Side-chain replacements in a nanobody directed at GTP cyclohydrolase 1

The target was GTP cyclohydrolase 1 from Bacteroides fragilis: MLEKEEIISPALEDLKNHYRSIITLLGEDAEREGLLKTPERVAKAMLTLTKGYHMDPHEVLRSAKFQEEYSQMVIVKDIDFFSLCEHHMLPFYGKAHVAYIPNGYITGLSKIARVVDIFSHRLQVQERMTLQIKECIQETLNPLGVMVVVEAKHMCMQMRGVEKQNSVTTTSDFTGAFNQAKTREEFMNLIRQR

The starting nanobody, numbered sequentially along its chain, was: QVQLQESGGGLVQPGGSLRLSCAASGYILIGAIMNWVRQAPGEGREWVSGIIWGTGKTYYADSVKGRFTIARDNVKNTLYLLMDSLKSDDTAVYYCAREGFELDDDELKVYWGQGTQVTVSS

Predicted structure:
Amino acid sequence: MLEKEEIISPALEDLKNHYRSIITLLGEDAEREGLLKTPERVAKAMLTLTKGYHMDPHEVLRSAKFQEEYSQMVIVKDIDFFSLCEHHMLPFYGKAHVAYIPNGYITGLSKIARVVDIFSHRLQVQERMTLQIKECIQETLNPLGVMVVVEAKHMCMQMRGVEKQNSVTTTSDFTGAFNQAKTREEFMNLIRQR
Amino acid sequence: QVQLQESGGGLVQPGGSLRLSCAASGYILIGAIMNWVRQAPGEGREWVSGIIWGTGKTYYADSVKGRFTIARDNVKNTLYLLMDSLKSDDTAVYYCAREGFELDDDELKVYWGQGTQVTVSS
Repeated sequence: MLEKEEIISPALEDLKNHYRSIITLLGEDAEREGLLKTPERVAKAMLTLTKGYHMDPHEVLRSAKFQEEYSQMVIVKDIDFFSLCEHHMLPFYGKAHVAYIPNGYITGLSKIARVVDIFSHRLQVQERMTLQIKECIQETLNPLGVMVVVEAKHMCMQMRGVEKQNSVTTTSDFTGAFNQAKTREEFMNLIRQR
Repeated sequence: QVQLQESGGGLVQPGGSLRLSCAASGYILIGAIMNWVRQAPGEGREWVSGIIWGTGKTYYADSVKGRFTIARDNVKNTLYLLMDSLKSDDTAVYYCAREGFELDDDELKVYWGQGTQVTVSS
């Protein structure tokens, strides 16, 4: 039984109060017109941006797990994502590219993108997110191999300290058949194609 | 889909104690807020207590503070409500409720169990 938009605990109001305190401690007037609704907006936004803590990505993959004889590389590339870096709670964003080589089971292609969404909607480190996506797919589908590549810009580098506006950070991880360089090269060639 | 099933209700004398349990069919994830909500005959729903699953941070309604204790067992995927010093006005159906997100929705939603009857009478 689903209850639309009803919040029954005081946890959201508690979160709003913390954001109101943050505004005041930064030296701003939390009661001025432009900031009056800000605690509510930020609290709701932060809950949405961390909604991946409410979701089990293994269940998402299992929900569309099919027995299938297909044995060639399956690639879902150019999956857009936004995430929050756990170090400063500033965004990092970019693209994920995911491949697996089936071993008796496949999943719905949209479910691969949903797994990326779940992990990215948590407080994250790019390296950990890359590892988690790979492990989730390996554990759920038991493929012959998985490879994940994440390319991202980090707003902490753009907005504070370093201020390197065009820097792109790439992370990758893989299992099984992708331990062979030729298999990784095939994947990289396919994600570069138009 | 996680299903919620309450148990442990019954008839108890004023001043007595009960422990309610809410078993989940799957993992309760760290972001979930788990709640007890009660409904007396002819009345609206009254939120009783809540716990943030990942951290164990607790919240209580003033009407039960000091008498009720909410607890969780992450290994068993089970939520508890320990009720002490029960009063006749604690008589109600007690529901376990999960506040959380669904995959395709940006709004918090509430999922309810079936309820368990608690009756406090001499």

All structures and binding outcomes described here were computational predictions, and none was measured.

The first variant carried F101->L in CDR3, where phenylalanine lay against target L47, T48, K51 and H54. With this replacement, the binder was predicted to bind less tightly than the starting design, which remained the baseline. Leucine lost target T48 but formed a backbone hydrogen bond to H54, while binder L103 left target V60. The reduced packing may have outweighed the gain in hydrogen bonding.

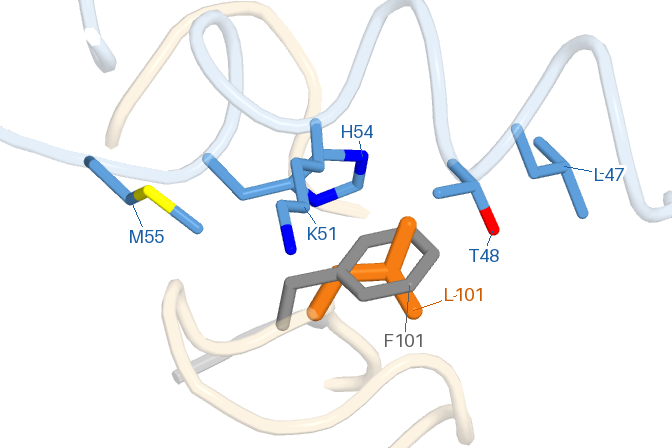
F101->L is shown with the old side chain in gray, the new one in orange, and target L47, T48, K51, H54 and M55 in blue. Only one of the repeated predictions is pictured each time, with dashes for its possible hydrogen bonds; the text follows the consensus of the predictions, so the two can differ.

F101->D/L103->Q/E107->H altered the same phenylalanine, a leucine touching target M55, V60, R114 and I118, and a glutamate with no steady partner. Together they rendered the modelled binder far less sticky. No reliable pose emerged. Polar groups probably suited these largely nonpolar contacts poorly, although no single replacement could be blamed.

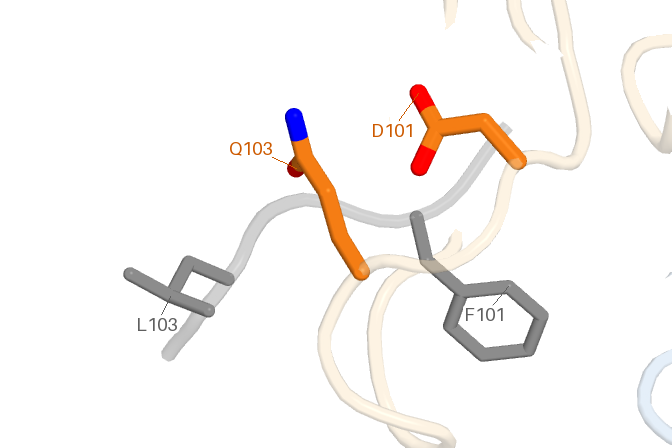
F101->D/L103->Q is shown with the old binder superimposed on the new pose and no target residue near enough to draw.

L108->Y replaced a CDR3 leucine that rested on target I7. According to the prediction, this variant bound far worse than the baseline. It could not be placed with confidence, perhaps because the site had no room for a bulky ring bearing a hydroxyl.

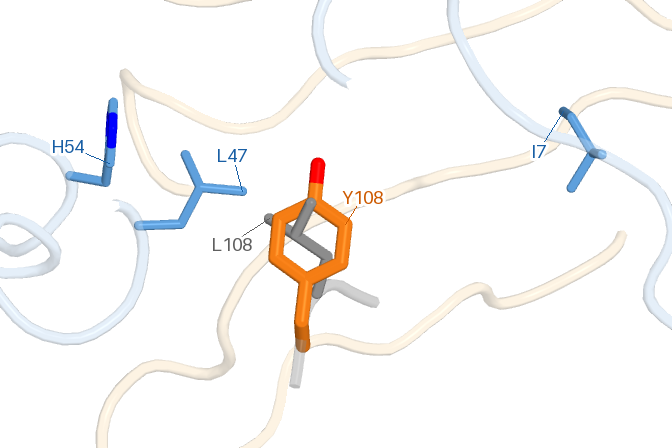
L108->Y is shown with target I7, L47 and H54.

In L29->A/I30->S/L103->F, the outgoing CDR1 leucine had touched target H54, M55 and D56, the isoleucine Y53, and the CDR3 leucine the patch around M55 and I118. Predicted affinity improved slightly, and the variant became the baseline. Alanine retained only target H54, serine made a backbone-to-backbone hydrogen bond with Y53, and binder Y27 reached target D56. Phenylalanine covered target M55, R114 and I118 and bonded to K51 through its backbone, while binder F101 lost target T48. Smaller side chains may have let CDR1 settle better, but the contributions were not separated.

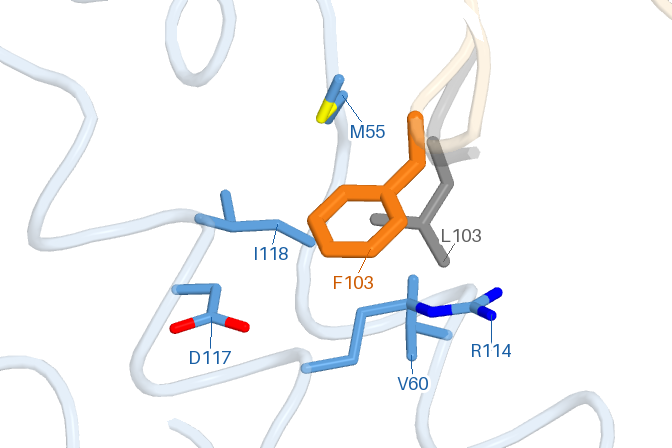
L103->F is shown with target M55, V60, R114, D117 and I118.

A29->Y/E99->W/D106->H changed the alanine beside target H54, a CDR3 glutamate hydrogen-bonded to target S9, and a CDR3 aspartate that touched target T48 and paired with K51. With these replacements, the binder was expected to bind far less tightly. The pose was uncertain; added bulk and lost polar pairings were both plausible causes.

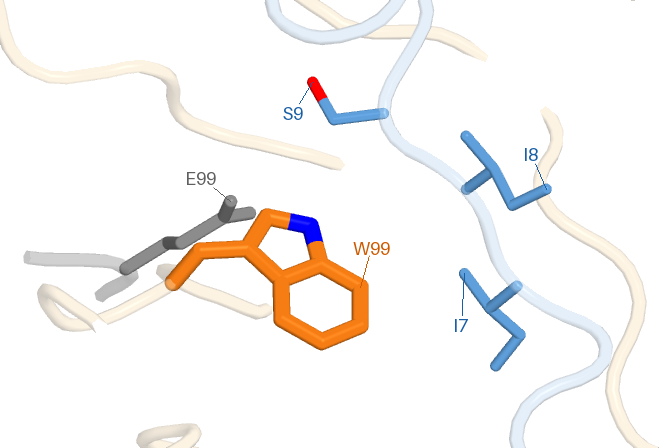
E99->W is shown with target I7, I8 and S9.

N35->V replaced a CDR1 asparagine lying against target I8. It left the binder less sticky in the model. Valine only grazed target I8 and S9, suggesting that its shorter, branched side chain lacked the necessary reach. New contacts elsewhere, including binder V37 with target I8, did not compensate.

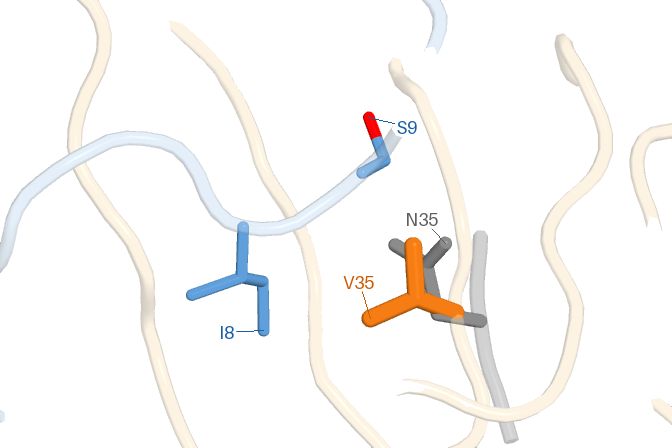
N35->V is shown with target I8 and S9.

A29->N/S30->L/L108->V altered residues that contacted target H54, Y53 and I7, respectively. According to the prediction, the variant bound far worse than the baseline. Asparagine hydrogen-bonded to target H54, but leucine scarcely met Y53 and valine left I7. The binder also shifted, separating its Y59 from target A11 and D14. This wider disruption probably outweighed the local gains.

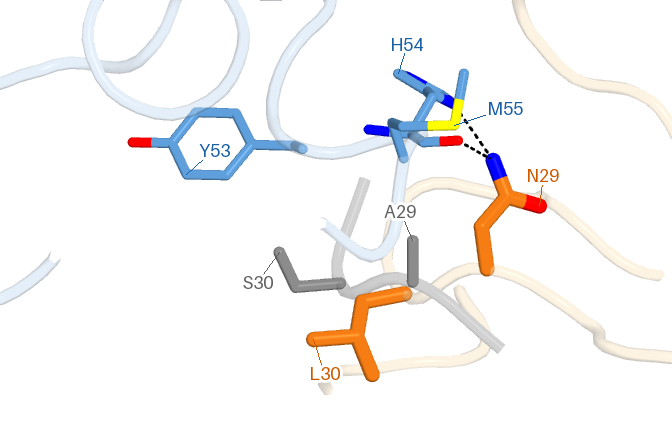
A29->N/S30->L is shown with target Y53, H54 and M55.

F101->N put a small amide in place of the ring touching target L47, K51 and H54. Computed affinity declined sharply, and no dependable pose was found. Asparagine presumably could not supply the nonpolar surface suited to this patch.

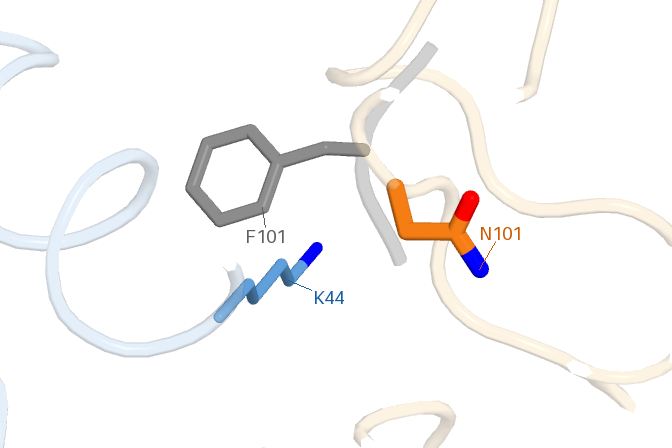
F101->N is shown with target K44, the old binder superimposed on the new pose.

F101->L was then tried on the baseline carrying A29, S30 and F103, in which the ring at 101 met target L47, K51 and H54. With leucine, the binder was predicted to bind more tightly, and the replacement was kept. Leucine preserved those contacts and added a backbone hydrogen bond to target H54, while binder I33 reached target A11. Unlike the starting design, this baseline had no contact between position 101 and target T48 to lose, which may explain why the same replacement had opposite effects.

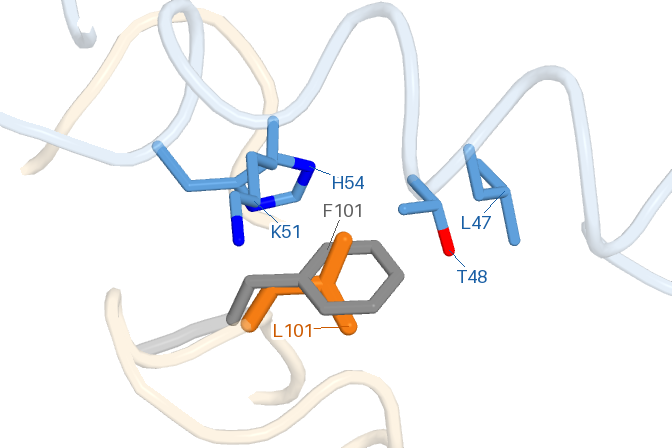
F101->L is shown with target L47, T48, K51 and H54.

G100->V added a side chain at a CDR3 position that only brushed target H54. It rendered the modelled binder slightly stickier and was carried forward. Valine itself still hardly touched the target, but binder F103 gained packing against target K51. Replacing a flexible glycine may have steadied the loop.

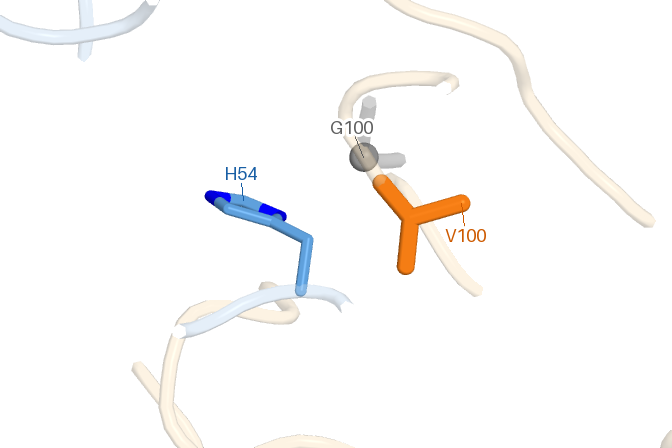
G100->V is shown with target H54.

Y59->D/V100->Q/E107->Y changed that valine, a glutamate near target E5, and a CDR2 tyrosine that covered target P10, A11 and D14 and hydrogen-bonded to the last. According to the prediction, this variant bound far worse. Glutamine remained peripheral and the new tyrosine met target K4 and E5, but aspartate brought a negative charge close to target D14. Exchanging a well-seated ring for repulsion was a likely cause, though it was not tested alone.

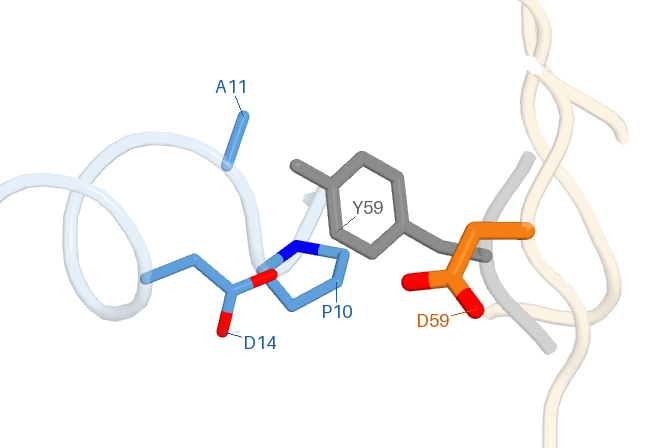
Y59->D is shown with target P10, A11 and D14.

D104->E lengthened a CDR3 side chain that formed a salt bridge with target R114. Predicted affinity showed little departure from the baseline, which was retained. Glutamate kept the bridge, so the flexible arginine apparently accommodated either length.

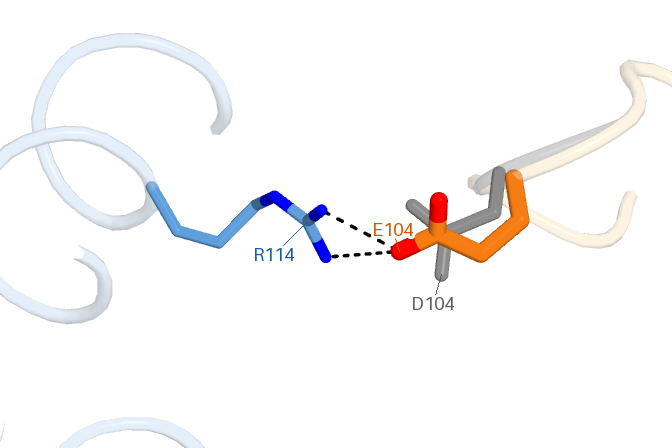
D104->E is shown with target R114.

F103->S removed a ring lying across target K51, M55, R114, D117 and I118. With serine, the binder was expected to bind about as tightly, and the baseline stood. Serine touched target M55 and hydrogen-bonded to R114, which lost its salt bridge to binder D104. The new bond, with added contacts to target E3 and E5 elsewhere, may have offset the losses.

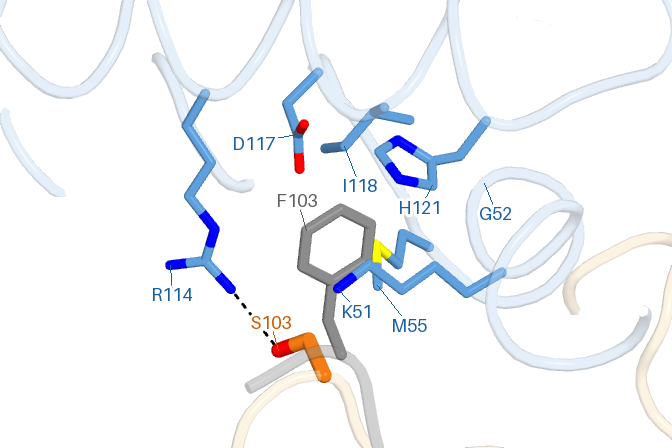
F103->S is shown with target residues including K51, M55, R114, D117 and I118.

V110->T introduced a hydroxyl where CDR3 rested on target E6 and I8. It made the modelled binder neither appreciably more nor less sticky and was not adopted. Threonine still met target I8 and hydrogen-bonded to the backbone of E6, its similar shape probably preserving the fit.

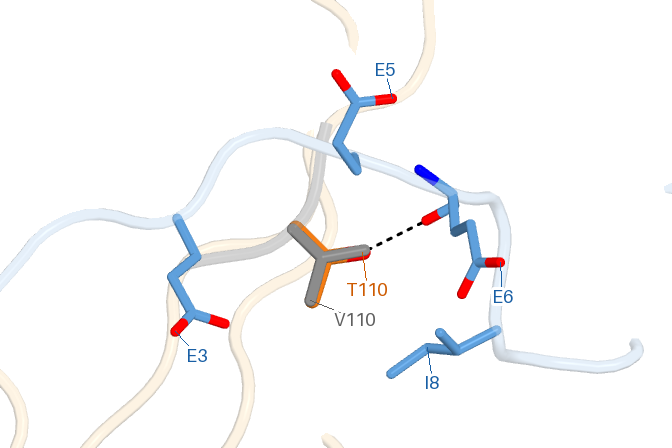
V110->T is shown with target E3, E5, E6 and I8.

D106->N neutralized the aspartate that touched target T48 and formed a salt bridge with K51. According to the prediction, the variant bound much like the baseline, which stayed in place. Asparagine kept target T48 and hydrogen-bonded to K51, suggesting that a polar partner sufficed without a charge.

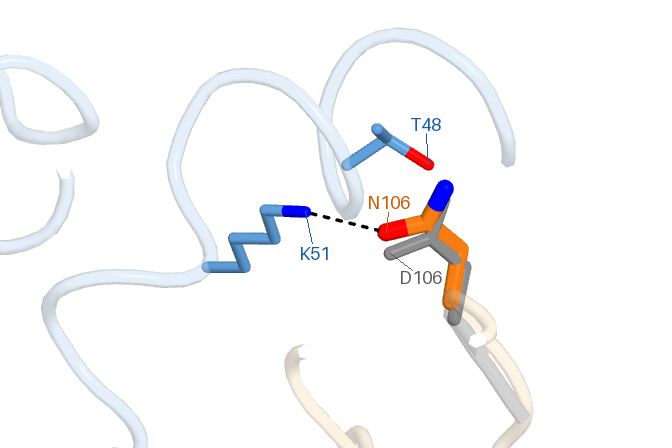
D106->N is shown with target T48 and K51.

A29->T/I33->Q/E107->N replaced the alanine on target H54, a CDR1 isoleucine grazing target S9 and A11, and the glutamate near target E5. Computed affinity declined slightly. Threonine spread over target H54, M55 and D56, glutamine hydrogen-bonded to S9, and asparagine found no steady partner. However, binder W47 and E99 lost contacts with target S9, and binder V110 left target I8. Glutamine may have competed with established partners of this segment.

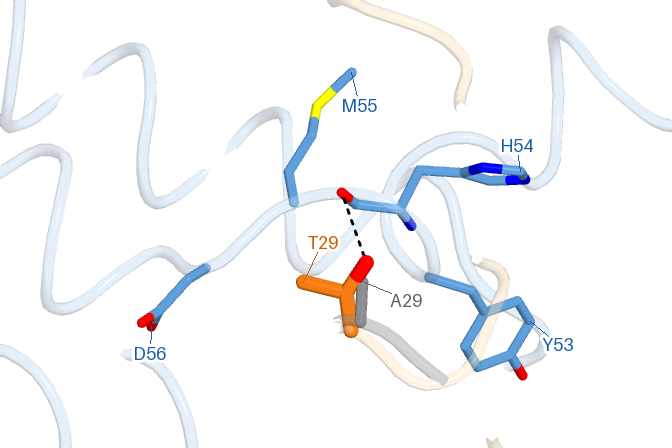
A29->T is shown with target Y53, H54, M55 and D56.

S30->E/I33->V/F103->L changed the serine bonded to the backbone of target Y53, the same isoleucine, and the ring on the target patch around M55. With these replacements, the binder was predicted to bind about as tightly, leaving the baseline unchanged. Glutamate preserved the backbone bond, valine remained marginal, and leucine kept target M55, R114 and the bond to K51. Binder W47 lost target I8, but new contacts near the target's N-terminus may have balanced the reduced packing.

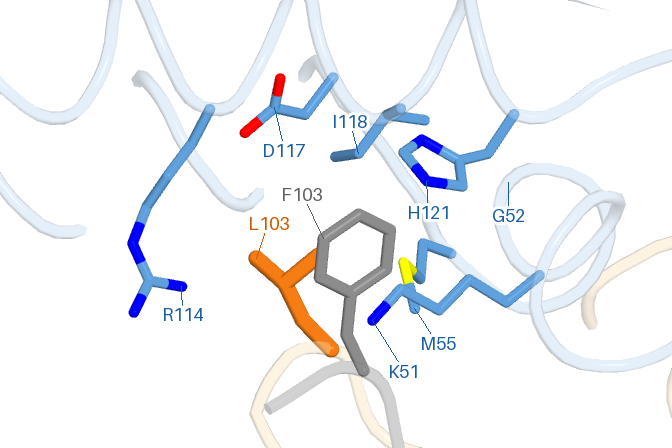
F103->L is shown with target residues including K51, M55, R114, D117 and I118.

The best design overall carried L29->A/I30->S/G100->V/F101->L/L103->F. Its interface was modelled with confidence, and it was predicted to bind far better than the starting nanobody.

Its sequence was: QVQLQESGGGLVQPGGSLRLSCAASGYIASGAIMNWVRQAPGEGREWVSGIIWGTGKTYYADSVKGRFTIARDNVKNTLYLLMDSLKSDDTAVYYCAREVLEFDDDELKVYWGQGTQVTVSS

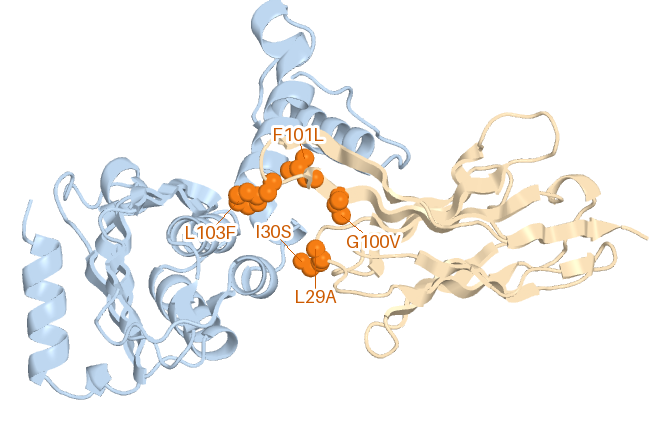
The final complex is shown with the target in pale blue, the binder in pale orange, and side chains differing from the start as orange spheres.

Taken together, the predictions favored a binder that held both the target's N-terminal segment and its surface from L47 to D56. In the first region, binder L108 met target I7; binder N35, W47, V110 and W112 surrounded target I8; binder E99 hydrogen-bonded to target S9; and binder Y59 covered target P10, A11 and D14. Fit appeared to matter more than hydrophobicity alone, since asparagine was preferred to valine at binder position 35, leucine was preferred to tyrosine at 108, and either valine or threonine served at 110. Support for glutamate at 99 and tyrosine at 59 came only from their contacts and from combined replacements.

In the second region, the predictions favored a hydrophobic side chain at binder position 101, with the choice of leucine or phenylalanine depending on the surrounding sequence, and slightly preferred valine to glycine at 100. The small residues at 29 and 30 were favored only as part of a combination, with CDR1 holding target Y53 through its backbone. Other binder positions were more permissive: 103 accepted phenylalanine, leucine or serine, 104 either acid opposite target R114, and 106 an acid or amide opposite target K51. The predictions argued against small polar residues at 101, tyrosine at 108 and valine at 35, and, less separably, against an acid at 59 or bulky rings introduced together at 29, 99 and 106.